Mutating a minibinder against a mycobacterial anti-sigma factor antagonist

The starting design was a 91-residue minibinder that set three helices against a largely helical surface of its target, the anti-sigma factor antagonist of Mycobacterium grossiae. All structures and binding outcomes described here were computed rather than measured.

Target sequence: MTVLSVGGDVDLATATTLSEQIRTVLGHRPPILVLDLTDVEFLASAGLQVLVDAYRTAPSTRVAVVAAGPATRRPITMTELHQLLELYPSLDKARAALGGD

Starting binder: SNNEFRDAYLDMVKKGKAKTEEAAKQYFIDQLKVVGQVWGEVNAKKYIRLVKRAKKELGLTEKDLEEIFGDKAEKFMKLLEEAEASGDDDN

The predicted pose of the binder on its target:
Amino acid sequence: MTVLSVGGDVDLATATTLSEQIRTVLGHRPPILVLDLTDVEFLASAGLQVLVDAYRTAPSTRVAVVAAGPATRRPITMTELHQLLELYPSLDKARAALGGD
Amino acid sequence: SNNEFRDAYLDMVKKGKAKTEEAAKQYFIDQLKVVGQVWGEVNAKKYIRLVKRAKKELGLTEKDLEEIFGDKAEKFMKLLEEAEASGDDDN
């Protein structure tokens, strides 16, 4: 299980860097990638685009998202992306469900 | 819940996260454009229900819907009109 922790705002200014980080991690072909958004304060539409792209371009990797607060969890659930992305309220819950180390 | 888009919109305005009401509405328009890239192809019925709910809760105009659907507006506007005429999947 590979965990990528994200913080601050995920918006147009920061989304390209996050996409490159995800691409680098996926290049190692992990069976599971967890995007930990716990410290993200605002998830703009550019941030949702990053999540959609990660889901669509990584068919051999399970992509899970950790989101607890309304700034991150609400946009994911409102758009029903949680039905495509495995959504957890905490990293501990994700580790328990996914059997990670 | 039943009014998720409206509640999120009111929260953005109350907390000053958007400079104007139009900017707050545009945030949700942009979200619907993004998720249309997956839902519009994988599950068009789900996408239409999602847009129909947002239209009702946020008062989206025909112009807003054309922006959301983009190049596929002719297809999705027709599907939305059919869903609104049926009434069954709205509530």

The binder's first helix lay against target Arg74 and Met78, its second ran from target Phe42 across Leu48 to Leu84, and its third met target Thr79 and Glu80. Each mutant was compared with the parent sequence, meaning the best design up to that point.

The first mutant was Q31P/V35A/K46A. Binder Gln31 had touched target Leu48, Val35 had touched Thr79 and Leu81, and Lys46 had bonded to Glu80 and Gln83. Predicted engagement was impaired. Pro31 still met target Leu48, but Ala35 lost Leu81 and Ala46 lost both partners. Either truncation could have been responsible, as could proline straining the second helix.

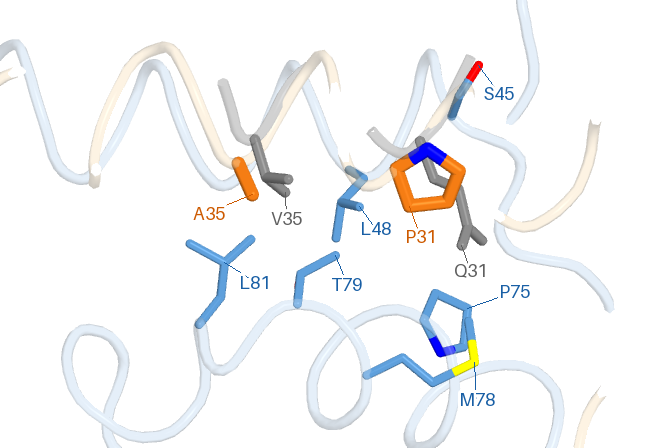
The Q31P/V35A mutations near target Leu48, Thr79 and Leu81, with old side chains gray, new ones orange and target residues blue. Dashes in these pictures mark polar contacts in a single prediction; the text follows the consensus of the predictions, so the two can differ.

In A8V/K14E/D30N, only binder Ala8 had been firmly in contact, against target Met78. The models showed looser binding. Val8 kept that contact, but the salt bridge from binder Asp11 to target Arg74 disappeared, perhaps because the first helix shifted.

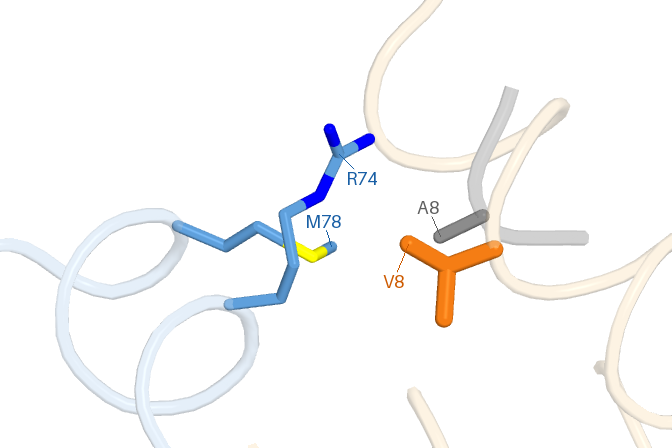
The A8V mutation beside target Arg74 and Met78.

K17E/Y27D changed a loop lysine with no stable partner and a second-helix tyrosine that touched target Phe42 and the Leu43 backbone. This mutant showed better predicted binding and became the parent sequence. Glu17 now rested on target Phe42, while Asp27 hydrogen-bonded to the backbone and side chain of target Ser45. A short carboxylate suits such neighboring donors, although neither mutation was tested alone.

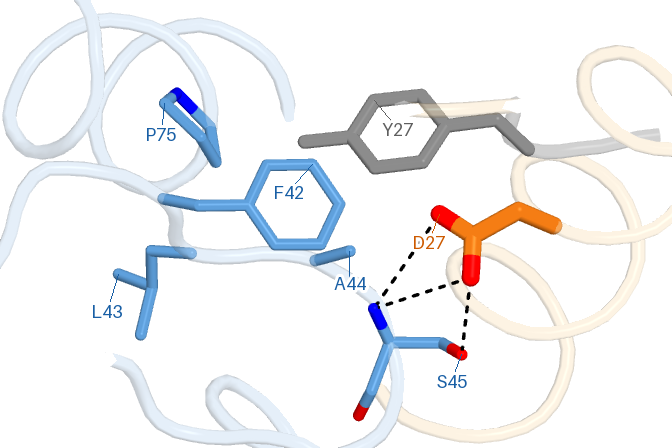
The Y27D mutation with target Phe42, Leu43 and Ser45.

E4M/E17I/D30S altered residues that touched target Met78, Phe42 and, faintly, Ser45. The modeled complex suggested no change in binding. All three contacts persisted, so the charges there were probably dispensable.

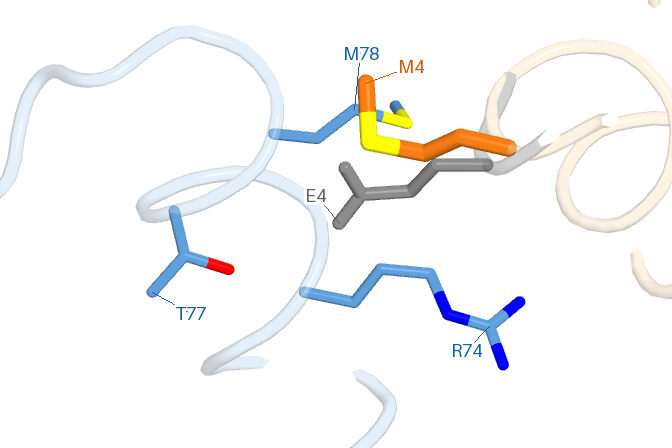
The E4M mutation near target Arg74, Thr77 and Met78.

Q31L replaced a second-helix glutamine lying against target Ser45 and Leu48. The predicted interaction was essentially unaffected. Leu31 kept target Leu48 and exchanged Ser45 for Thr79, apparently an even trade, and it was not retained.

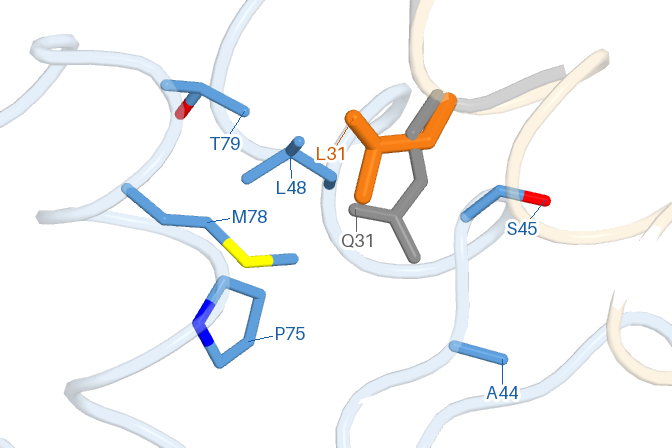
The Q31L mutation among target Ser45, Leu48 and Thr79.

D11A/Q37K replaced the aspartate paired with target Arg74 and a glutamine that hydrogen-bonded to target Gln49 and leaned on Arg56. With these mutations, engagement was expected to weaken. Lys37 kept both contacts, but Ala11 made none. The missing salt bridge, or a positive charge placed beside an arginine, could explain the decline.

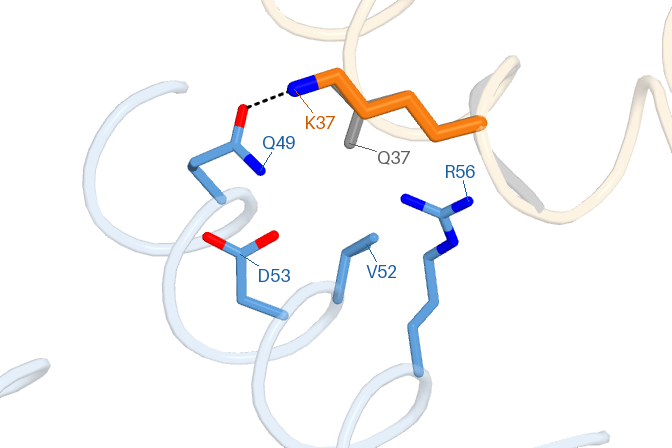
The Q37K mutation with target Gln49, Asp53 and Arg56.

L50R changed a third-helix leucine seated against target Thr79 and Glu80. Introducing it gave far looser predicted binding. Arg50 formed a salt bridge with target Glu80 and a hydrogen bond to the Met78 backbone, while binder Asp11 lost target Arg74. The new polar bonds apparently could not repay that loss and the cost of putting a charge where leucine had fitted.

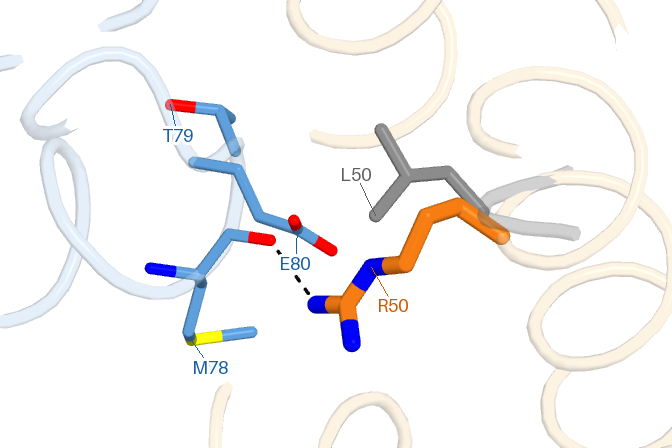
The L50R mutation beside target Met78, Thr79 and Glu80.

In D7E/V38M, the aspartate had grazed target Arg74, and the valine had sat among target Val52, Tyr55, Arg56 and Leu84. The mutant showed about the same computed binding. Met38 also reached target Leu81, but binder Val35 lost it, suggesting that packing was merely redistributed.

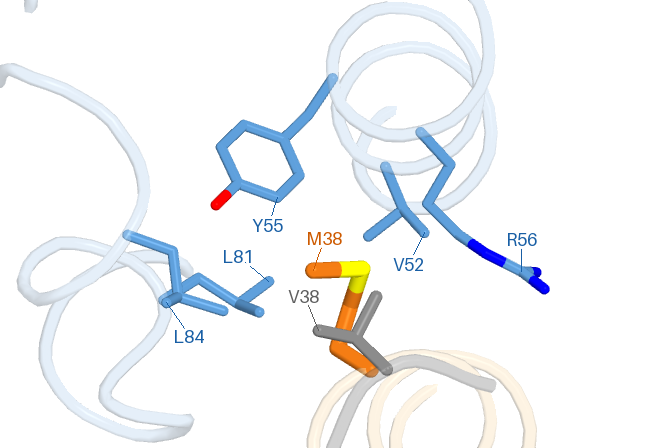
The V38M mutation among target Val52, Tyr55, Leu81 and Leu84.

Q37Y replaced only the glutamine bonded to target Gln49. The modeled complex suggested that this loosened binding. Tyr37 lay against target Val52 and Arg56 and hydrogen-bonded to the arginine instead, seemingly a poor substitute for the Gln49 bond.

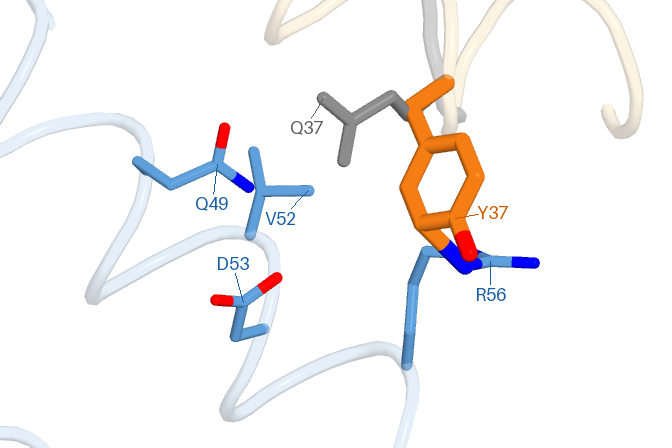
The Q37Y mutation with target Gln49, Val52 and Arg56.

V34L/W39A altered the second helix twice. Val34 had touched target Leu48, Gln49 and Val52, while Trp39 had covered target Glu80, Gln83 and Leu84 and hydrogen-bonded to the Thr79 backbone. The predicted interaction suffered. Leu34 kept its partners, but Ala39 had none, and binder Asp11 and Gln37 lost their polar bonds. Removal of the indole ring was the likelier cause.

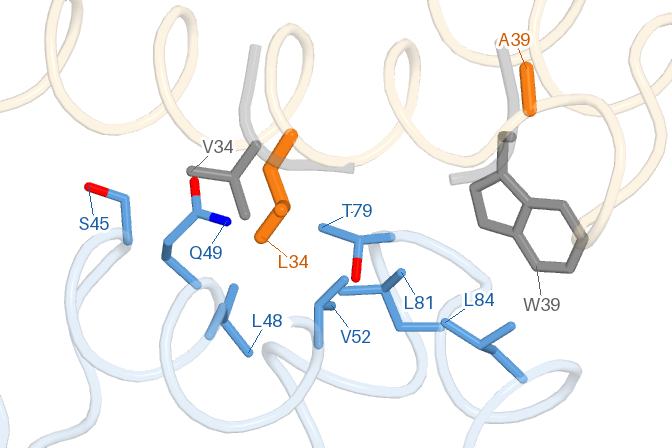
The V34L/W39A mutations near target Leu48, Val52, Thr79 and Leu84.

A8D/E17W changed residues resting on target Met78 and Phe42. Predicted engagement was simply preserved. Asp8 added a salt bridge to target Arg74, and Trp17 extended to target Ala71. The contacts did not explain why these additions brought no gain.

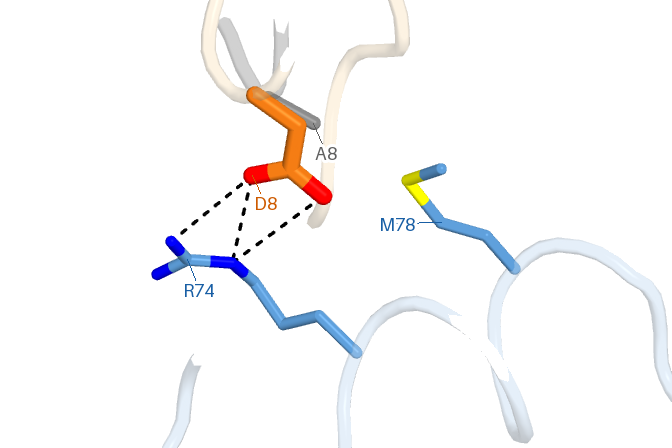
The A8D mutation beside target Arg74 and Met78.

D30N, now alone, neutralized an aspartate that only brushed target Ser45. Computed binding held steady. Asn30 remained peripheral, which suggested that the decline of A8V/K14E/D30N had come from its other mutations.

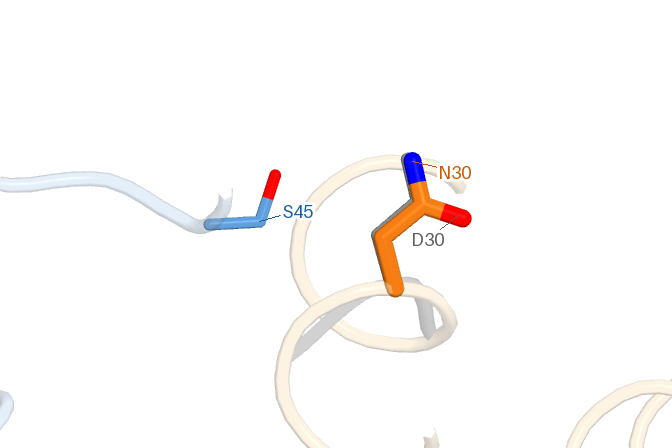
The D30N mutation near target Ser45.

F28L removed a second-helix aromatic ring that pressed on target Met78. The mutant showed better predicted binding and became the parent sequence. Leu28 scarcely reached the methionine, so added contact was not the reason. The smaller side chain may have let the binder settle more comfortably.

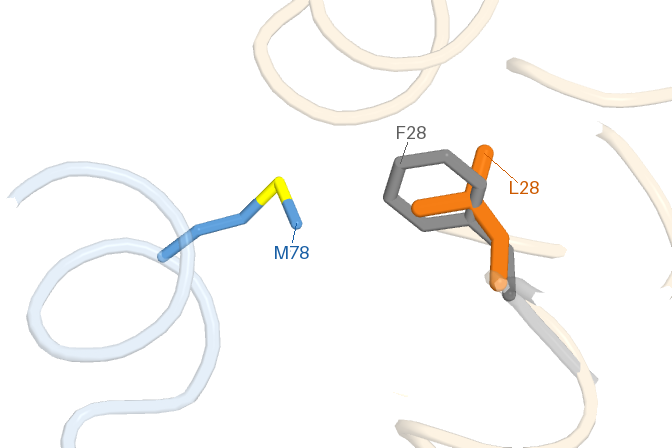
The F28L mutation beside target Met78.

D7E/D27N changed the peripheral Asp7, near target Arg74, and the aspartate bonded to target Ser45. Relative to the new parent sequence, the model suggested looser binding. Glu7 stayed peripheral, while Asn27 lost the hydrogen bonds and binder Met12 lost a contact with target Phe42. A neutral amide probably accepted those bonds less well than a carboxylate.

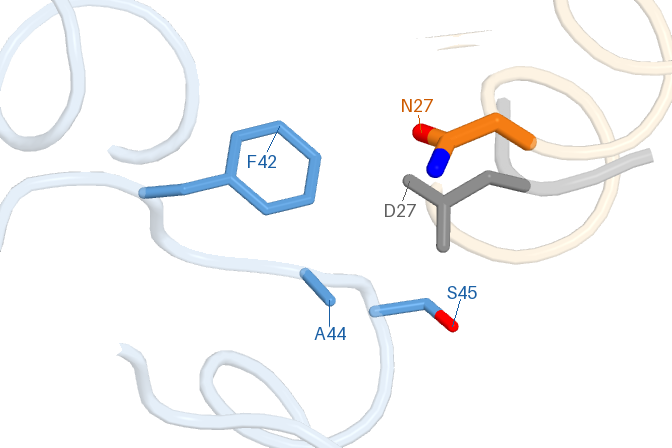
The D27N mutation with target Phe42, Ala44 and Ser45.

D7Y/D27S/L28M replaced the same aspartates and the leucine at the edge of target Met78. The predicted interaction suffered. Met28 gained contact with that methionine and Tyr7 stayed marginal, but Ser27 made no bonds to target Ser45. This again implicated position 27, although several packing contacts elsewhere also vanished.

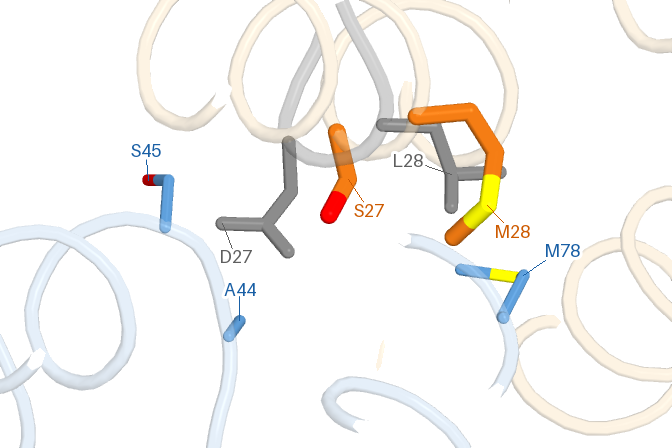
The D27S/L28M mutations near target Ala44, Ser45 and Met78.

In Y9M/A18M/V34I, neither Tyr9 nor the loop residue Ala18 had held a lasting contact, whereas Val34 had met target Leu48, Gln49 and Val52. Predicted engagement was enhanced, and this mutant became the parent sequence. Met18 reached target Phe42, Ile34 added target Ser45, and Met9 stayed off the interface. Extra nonpolar packing plausibly helped, but no single mutation could be credited.

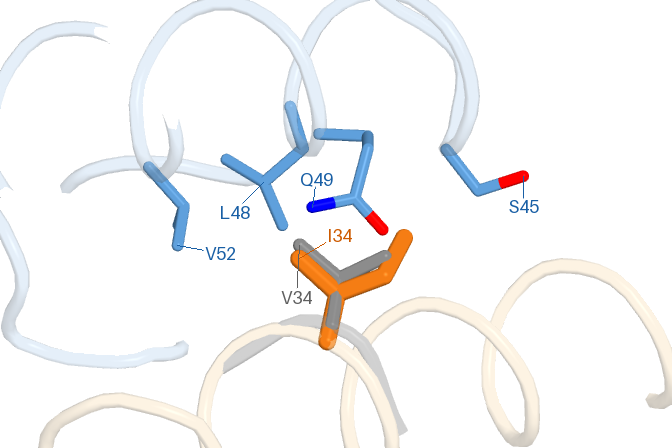
The V34I mutation among target Ser45, Leu48, Gln49 and Val52.

E17R/D27E changed the glutamate on target Phe42 and the aspartate on target Ser45. Introducing the pair gave looser predicted binding. Glu27 kept the hydrogen bonds, and Arg17 added bonds to target Asp9 and the Glu41 backbone, but binder Met18 lost target Phe42. That loss, or the cost of ordering longer side chains, may have outweighed the additions.

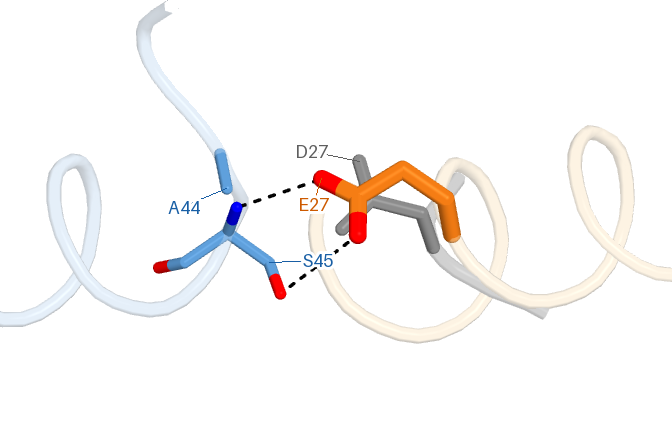
The D27E mutation beside target Ala44 and Ser45.

The best design overall therefore carried Y9M/K17E/A18M/Y27D/F28L/V34I. Its interface was modeled with confidence, and its predicted binding was far better than that of the starting design.

Final binder: SNNEFRDAMLDMVKKGEMKTEEAAKQDLIDQLKIVGQVWGEVNAKKYIRLVKRAKKELGLTEKDLEEIFGDKAEKFMKLLEEAEASGDDDN

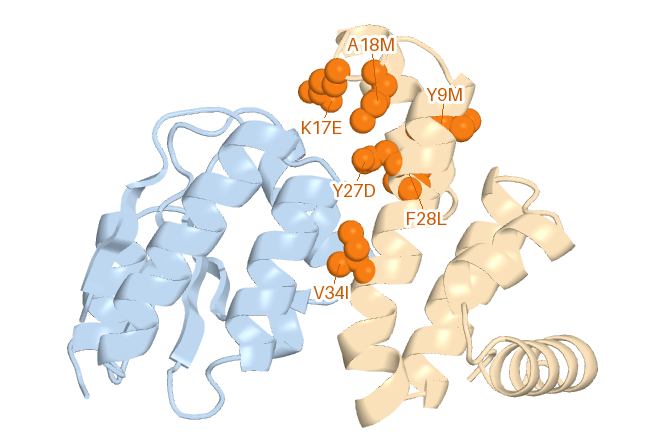
The final complex, with the target pale blue, the binder pale orange and the mutated side chains as orange spheres.

Against this target, the predictions favored a short carboxylate at binder position 27 for target Ser45, and loop side chains at 17 and 18 long enough to cover target Phe42. They favored leucine over phenylalanine at 28, with nonpolar Ile34, Val35 and Val38 facing target Leu48, Leu81 and Leu84. The best design also kept binder Trp39, Lys46 and Leu50 around target Thr79 and Glu80, Gln37 on target Gln49, and a first helix that lay over target Met78 and paired Asp11 with target Arg74.

The predictions argued most strongly against arginine at binder position 50, and also against tyrosine at 37. Combined mutations cautioned, less directly, against replacing Asp27, putting proline in the second helix, or trimming interface residues to alanine. Additional salt bridges did not by themselves ensure better predicted binding.